Designing a minibinder against a DUF6933 domain

A phenylalanine on a loop, among methionine, proline and a second phenylalanine, marks this site on the DUF6933 domain-containing protein of Burkholderiales bacterium JOSHI_001. The structures and outcomes here are all model predictions, untested by experiment.

Target sequence: MFAIRCTKKLLVRGNLVVNPAPSPTTTVLGDWYANVLIARPQHLVLCISEKTLLPVVVAAKDLKAFPLRLSEAVELMLTRIGVPAHLVHAEMREMSQSVFAKTESRKVLGSLNDFMFHLQDGCASDTSMSLGERAMQLANMPSGAIEFAFPSEQALSLFQAKQAIEAAQSAA

Starting binder, 71 residues: LDERFRQLAKRVLKEFKKQGSDVLTEQDIKFLQWMAETSLSPNDAHEEHVAELGERVMGIPAEELLEEAFQ

A model of the two together, with the target as the first chain:
Amino acid sequence: MFAIRCTKKLLVRGNLVVNPAPSPTTTVLGDWYANVLIARPQHLVLCISEKTLLPVVVAAKDLKAFPLRLSEAVELMLTRIGVPAHLVHAEMREMSQSVFAKTESRKVLGSLNDFMFHLQDGCASDTSMSLGERAMQLANMPSGAIEFAFPSEQALSLFQAKQAIEAAQSAA
Amino acid sequence: LDERFRQLAKRVLKEFKKQGSDVLTEQDIKFLQWMAETSLSPNDAHEEHVAELGERVMGIPAEELLEEAFQ
């Protein structure tokens, strides 16, 4: 369970219904912040993890099915950065239930806007990259909001911590 | 302009390796490598940070390194 925290622009474009009282978030990566990018040849949705800034990029097509595309993109990204398969599958189970919500953190929204700027610039100057390649480029960009850490390394670190807790619980 | 900050990052890395000092963390080194190699345009925070690391390694005030990079 988690909230997809959408900007007003995304909520309006998708005619998405906000849940005013979301259940507690259970995903390792927390809630996800999302905005729509008007780009060619297709419009995109940029999503970042509230906890790590880990980004994924999906097509802005059929926005009511957007939560499924988000989950699929996160699965691929977690696999690519080296999260163990059983932890990826556990995160996908927790992401199977989501609600739309408003953005809350100005810090995370500010980081989303910074990533939007780089994504927009990349789309304008180079049409040869896949959405997964663009997401990986952003995942490996140091961000001042996380003290110049790399979002991919921050995400991997959270799953390594979960793995250590699981190992300690099994030994008990 | 991006090229001048790329060259600054390379200069800081070269001087750090020459010194053999421990004034930079592993993450600082990864940041400088990213600045030197990225095809993305750095933002103001990236530029200020490379100058800060430059001051730490070379002893040149960050403001002077920024001015040199901006012309």

The binder meets the target's Phe148 loop and nearby helices with its helix 2, helix 3 and the loop between them. Mutations are always in the binder, and each variant is compared with the parent, the best design so far.

1. Q: Is binding lost with Pro42Phe? A: No, it's predicted to be preserved. Neither side chain at this loop position steadily touches the target. Elsewhere, binder Trp34 gains a hydrogen bond to the backbone of target Asn140, while binder Leu40 leaves target His118. The parent stays.

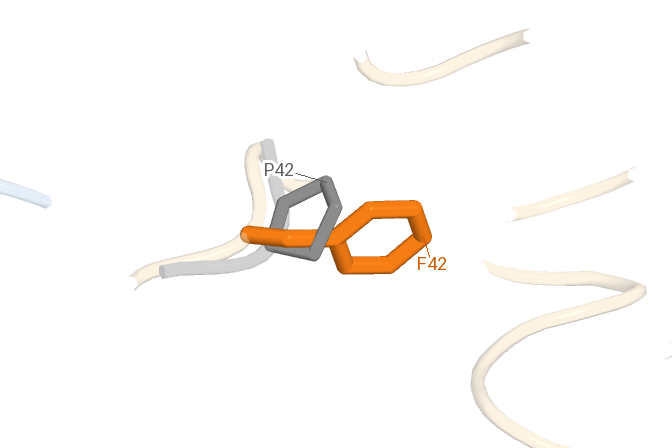
Pro42Phe, with no target residue near enough to draw; close-ups show old side chains gray, new ones orange and target residues blue. Each close-up shows one of several predicted models, with close polar atoms joined by dashes; some don't hold up in repeat predictions, and the text doesn't count them.

2. Q: Does Phe70Lys make this a better binder? A: Yes, by prediction it does, and the mutation is carried forward. This helix 4 position has no steady target contact before or after, and binder Leu40 loses touch with target His118, so the contacts don't explain the gain.

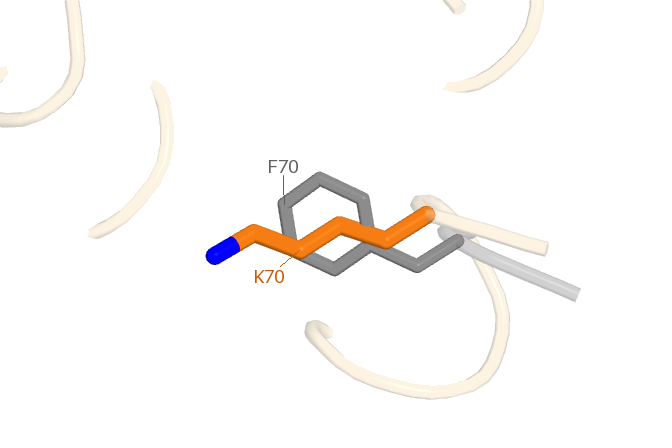
Phe70Lys, with no target residue close enough to draw.

3. Q: Is binding worse or better with Lys30Arg + Leu40Tyr? A: Far worse, as modelled. In helix 2, Arg30 keeps lysine's contact with target Phe150 and salt bridge to Glu153. In the loop, Tyr40 still lies against target Gln137 and Met141 and now hydrogen-bonds to Gln137, while binder Ser39 loses its own bond to that residue. The bulkier ring may disturb the loop, but neither mutation is tested alone.

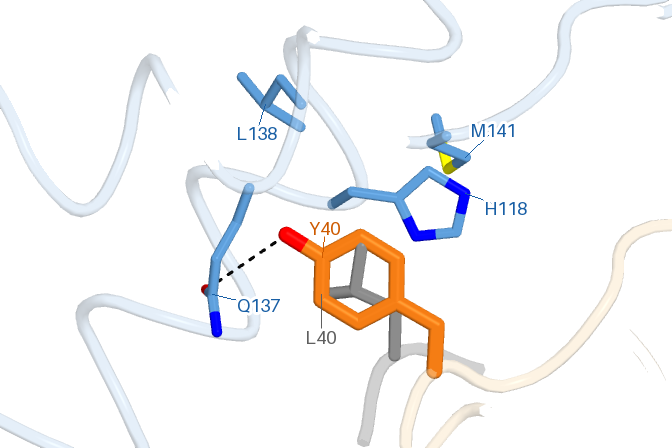
Leu40Tyr with target His118, Gln137, Leu138 and Met141.

4. Q: Would Trp34Arg + Ser41Leu help or hurt the interaction? A: Hurt, and badly, the prediction says. In helix 2, Trp34 covers target Met141, Pro142 and Phe150. Arginine keeps the last two and bonds to the Asn140 backbone, but gives up Met141. Leu41 retains the loop's backbone bond to target His118 and adds contact with Phe117 and Asp121. Binder Met35 and Thr38 also reach target Met141. These additions may be poor substitutes for a broad ring on a nonpolar patch, though Leu41 could share the blame.

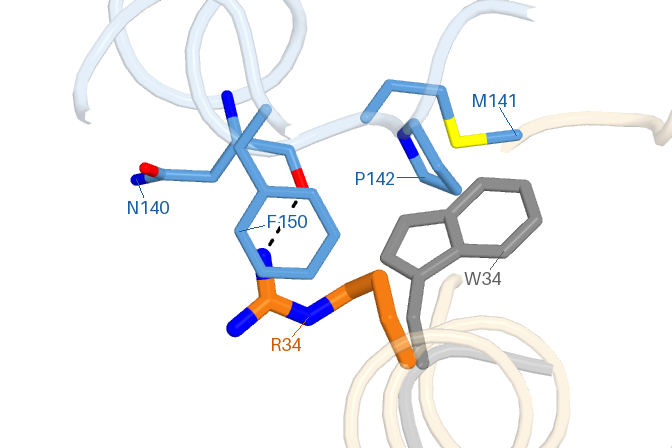
Trp34Arg with target Asn140, Met141, Pro142 and Phe150.

5. Q: After Leu40Arg + Ser41Glu, does the binder hold the target more or less avidly? A: Much less avidly, the model suggests. Arg40 trades leucine's packing against target Gln137 and Met141 for a hydrogen bond to Gln137. Glu41 loses the backbone bond to target His118, and binder Ser39 releases Gln137. Two long, charged side chains seem to unseat this loop, perhaps partly because glutamate is repelled by target Asp121.

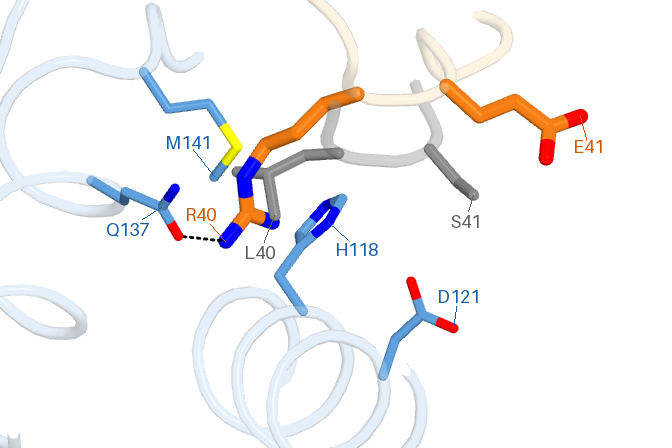
Leu40Arg + Ser41Glu with target His118, Asp121, Gln137 and Met141.

6. Q: Where does Phe31Met + Trp34Arg land relative to the parent? A: Far below it in predicted binding. In the parent, these helix 2 rings together cover target Met141, Pro142, Phe148 and Phe150. The variant cannot be placed reliably on the target, so its contacts are unknown. Replacing both rings with flexible chains plausibly removes the interface's nonpolar core.

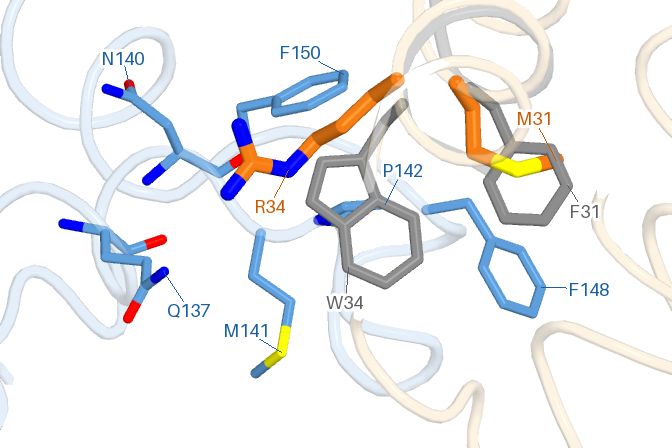
Phe31Met + Trp34Arg laid onto the parent's pose, with target Gln137, Asn140, Met141, Pro142, Phe148 and Phe150.

7. Q: Is binding lost with Lys30Asn? A: Yes, predicted binding declines. Asparagine still touches target Phe150 but, being short and neutral, cannot make lysine's salt bridge to Glu153. Binder Leu40 regains target His118 without making up the difference. This single mutation suggests that the charge pair is useful.

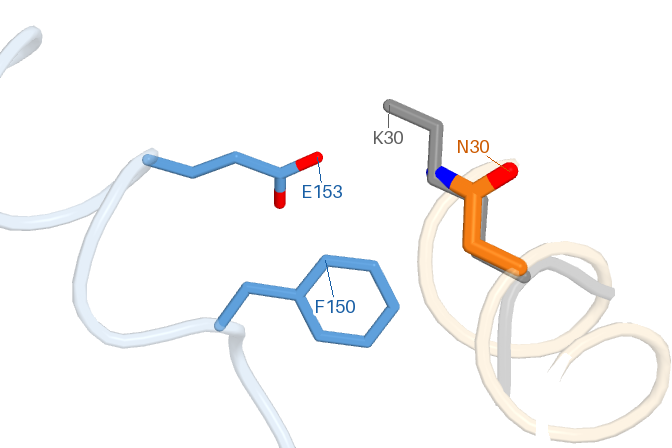
Lys30Asn with target Phe150 and Glu153.

8. Q: Does Trp34Met + His46Ile make this a better binder? A: No, a far worse one by prediction, with no dependable bound arrangement. In the parent, His46 of helix 3 rests against target Met141 and Phe148 and hydrogen-bonds to the Pro142 backbone. Isoleucine's side chain cannot make that bond, and methionine lacks tryptophan's flat face. Nonpolar character alone appears insufficient, although the two effects cannot be separated.

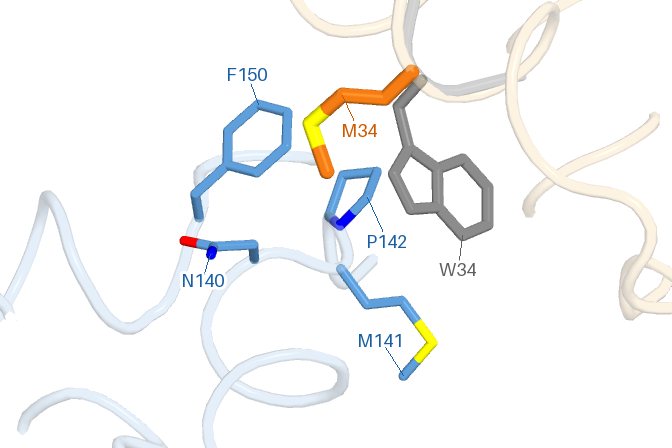
Trp34Met laid onto the parent's pose, with target Asn140, Met141, Pro142 and Phe150.

9. Q: Is binding worse or better with Arg56Lys? A: Neither; it is computed to be about the same. This helix 3 position keeps its positive charge and makes no lasting target contact with either side chain. The parent stays.

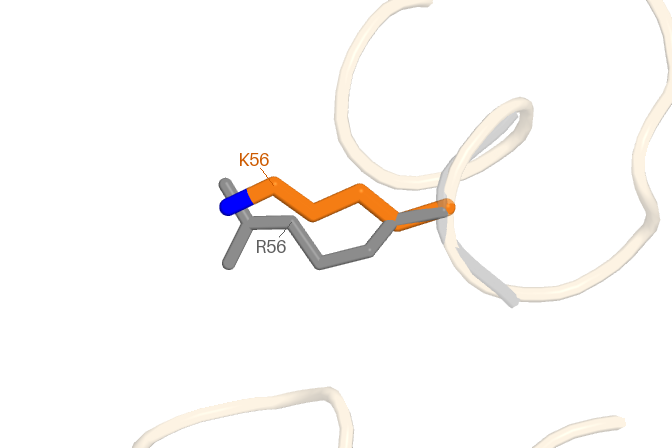
Arg56Lys, with no target residue within drawing range.

10. Q: Would Asn43Asp help or hurt the interaction? A: Neither, really, according to the model. Both similarly sized side chains only graze target His118 from the binder's loop, so the new negative charge finds no firm partner. The mutation is not kept.

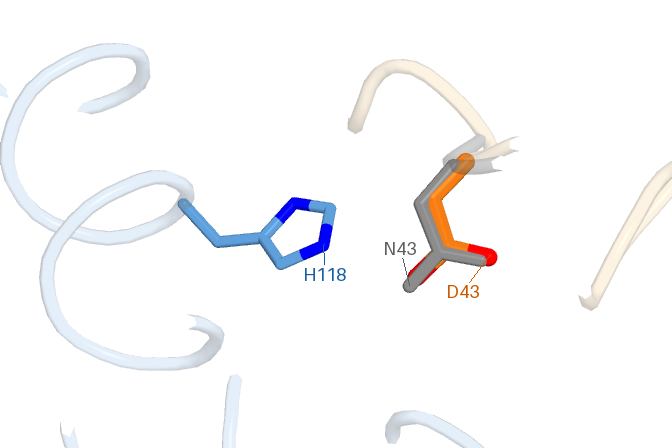
Asn43Asp with target His118.

11. Q: After Gln27Met + Ala45Val, does the binder hold the target more or less avidly? A: Much less avidly, it is predicted. In helix 2, Met27 keeps glutamine's contact with target Ala149 but loses its hydrogen bond to the Glu147 backbone. In helix 3, Val45 touches target Phe148, as alanine does. The missing bond is the visible suspect, but valine's branching, less suited to a helix, may contribute.

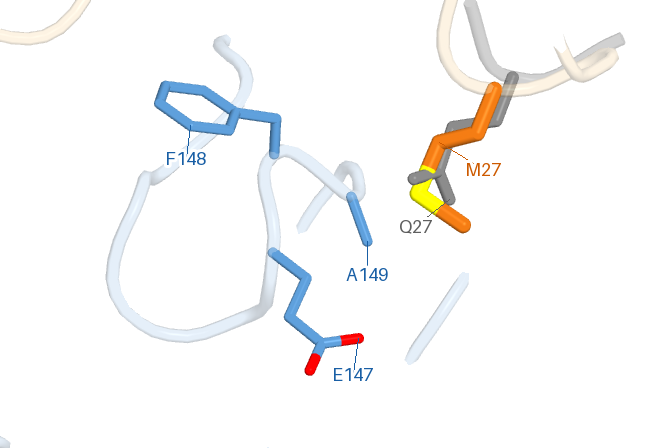
Gln27Met with target Glu147, Phe148 and Ala149.

12. Q: Where does Gln27Lys + His49Lys land relative to the parent? A: Below it, as computed. Lys27 preserves the bond to the target's Glu147 backbone and the Ala149 contact, and also reaches Phe148. In helix 3, Lys49 meets target Phe148 as histidine does. No contact disappears to explain the decline, though flexible lysines may fit this aromatic surface less well.

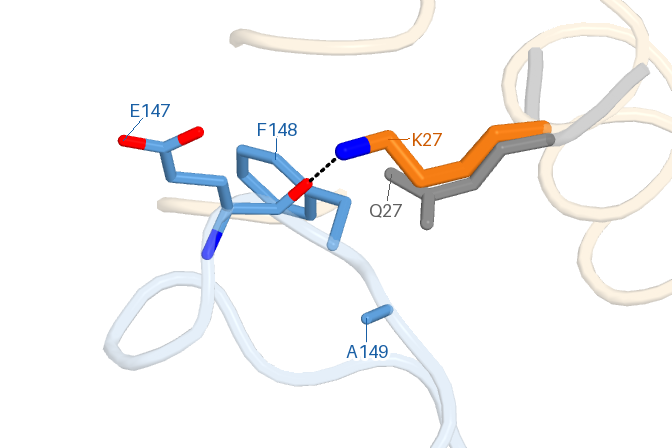
Gln27Lys with target Glu147, Phe148 and Ala149.

13. Q: Is binding lost with Leu1Ser? A: No, a gain is predicted, and this variant becomes the parent, retaining Lys70. The binder's first residue has no steady target contact in either form. Binder Leu40 returns to target His118, but that contact comes and goes regardless of outcome, leaving the gain unexplained.

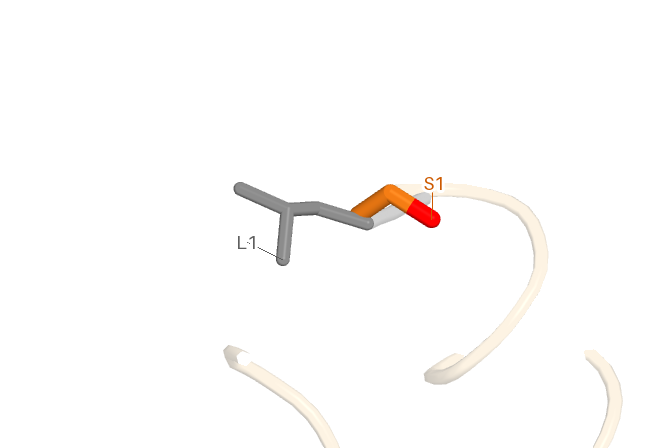
Leu1Ser, with no target residue near enough to show.

14. Q: Does Gln27Lys + Phe31Ala make this a better binder? A: No, it is modelled as a far worse one. Lys27 again keeps the target's Glu147 backbone and Ala149 and adds Phe148. Ala31 still touches target Pro142 but loses Phe148, and binder Leu40 slips off target Met141. Removing the ring probably leaves a gap, although Lys27 appears in another weakened variant and may add to the damage.

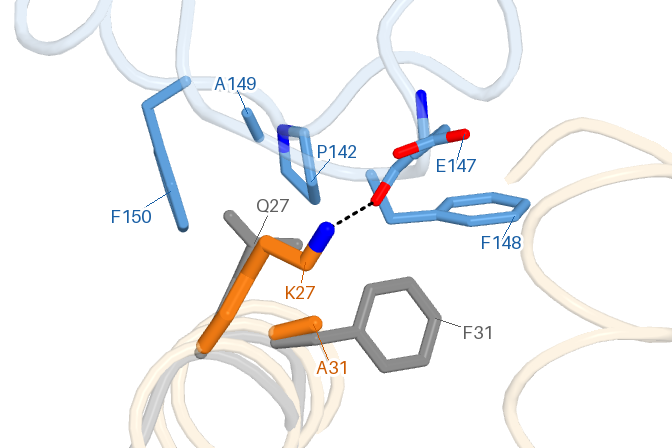
Gln27Lys + Phe31Ala with target Pro142, Glu147, Phe148, Ala149 and Phe150.

15. Q: Is binding worse or better with Ser41Thr + Ala45Thr? A: Neither; the prediction is essentially unchanged. Thr41 keeps the backbone bond to target His118 and adds a hydrogen bond to Asp121, while binder Leu40 leaves His118. Thr45 maintains contact with target Phe148. The pair is tolerated but not kept, and it suggests that branching at binder position 45 is not harmful in itself.

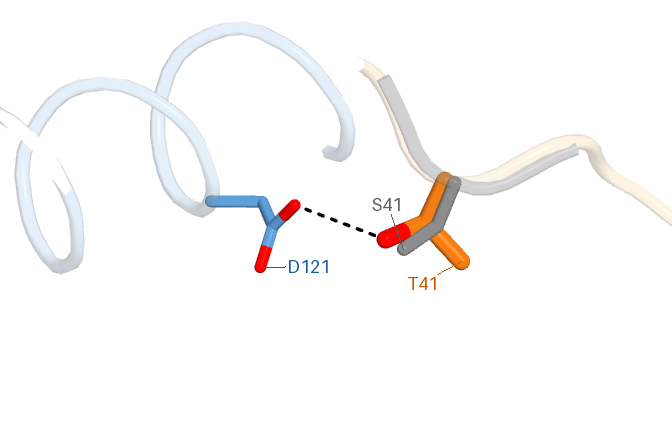
Ser41Thr with target Asp121.

16. Q: Would Ser39Leu + His46Thr help or hurt the interaction? A: It is expected to hurt greatly. Lacking a hydroxyl, Leu39 loses the loop's bond to target Gln137. The shorter Thr46 gives up target Met141 and the Pro142 backbone bond and only brushes Phe148. Binder Leu40 loses target His118 and Gln137, and binder Ser41 loses His118 too. A new bond from binder Asn43 to target Asp114 apparently cannot offset this widespread loosening.

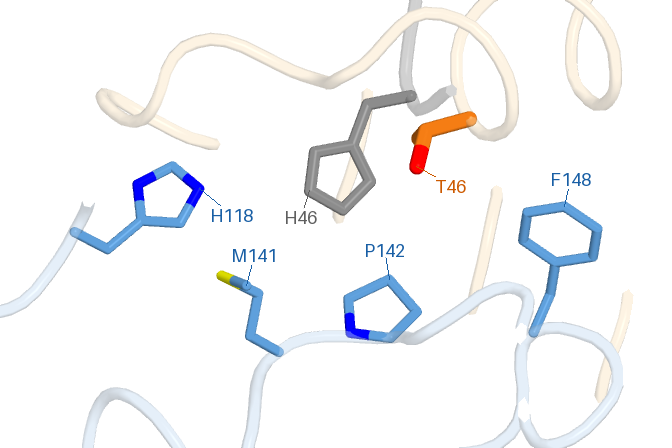
His46Thr with target His118, Met141, Pro142 and Phe148.

17. Q: After Pro42Phe + Asn43Asp, does the binder hold the target more or less avidly? A: More avidly, the model suggests, and both are kept. Phe42 only skims target His118, but Asp43 adds a hydrogen bond to the contact that asparagine makes with it in this parent. Binder Ser41 gains a bond to target Asp121, while binder Leu40 leaves His118. Each mutation alone is neutral in an earlier parent, so they may cooperate, perhaps because removing proline lets the loop settle differently.

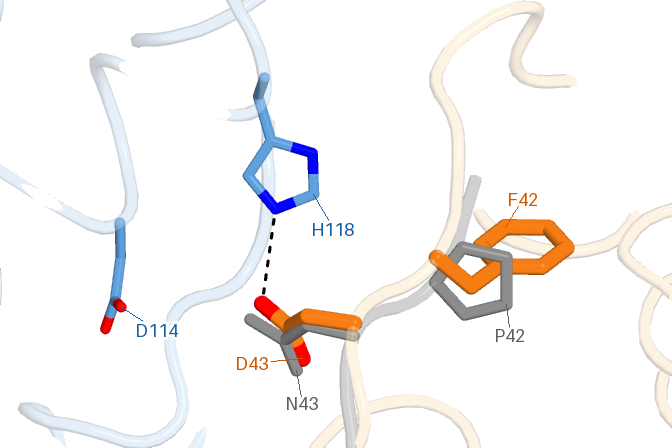
Pro42Phe + Asn43Asp with target Asp114 and His118.

The best design overall carries Leu1Ser + Pro42Phe + Asn43Asp + Phe70Lys. It is predicted to bind far better than the starting design, with a confidently modelled interface.

Final binder: SDERFRQLAKRVLKEFKKQGSDVLTEQDIKFLQWMAETSLSFDDAHEEHVAELGERVMGIPAEELLEEAKQ

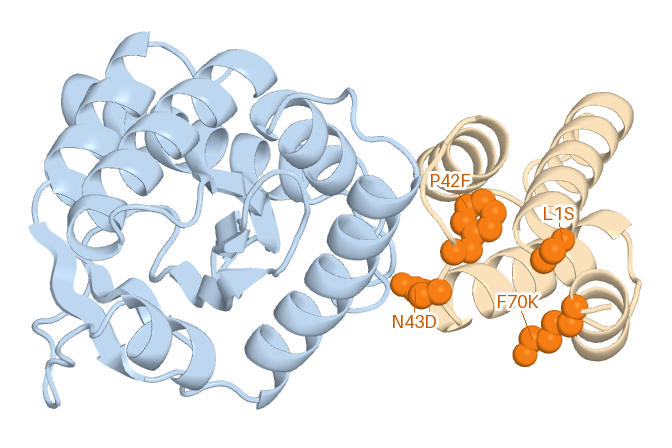
The final complex, with the target pale blue, the binder pale orange and side chains that differ from the start as orange spheres.

What does this target want? The predictions favor aromatic rings at binder positions 31 and 34, covering target Met141, Pro142, Phe148 and Phe150. Around them, they favor binder Gln27 and His46 bonding to the target loop's backbone, Lys30 pairing with target Glu153, and His49 and a small residue at 45 against target Phe148.

In the binder's loop, they favor Ser39 and Leu40 at target Gln137, a small hydroxyl side chain at 41 near target His118 and Asp121, and Asp43 bonding to His118 in company with Phe42. Away from the interface, polar residues at binder positions 1 and 70 are favored for reasons the contacts don't reveal.

The predictions argue against removing the two core rings, His46 or the charge at 30, replacing Gln27, or putting bulky or charged side chains at 39 to 41. Most of these warnings rest on paired mutations, so each position's share is uncertain.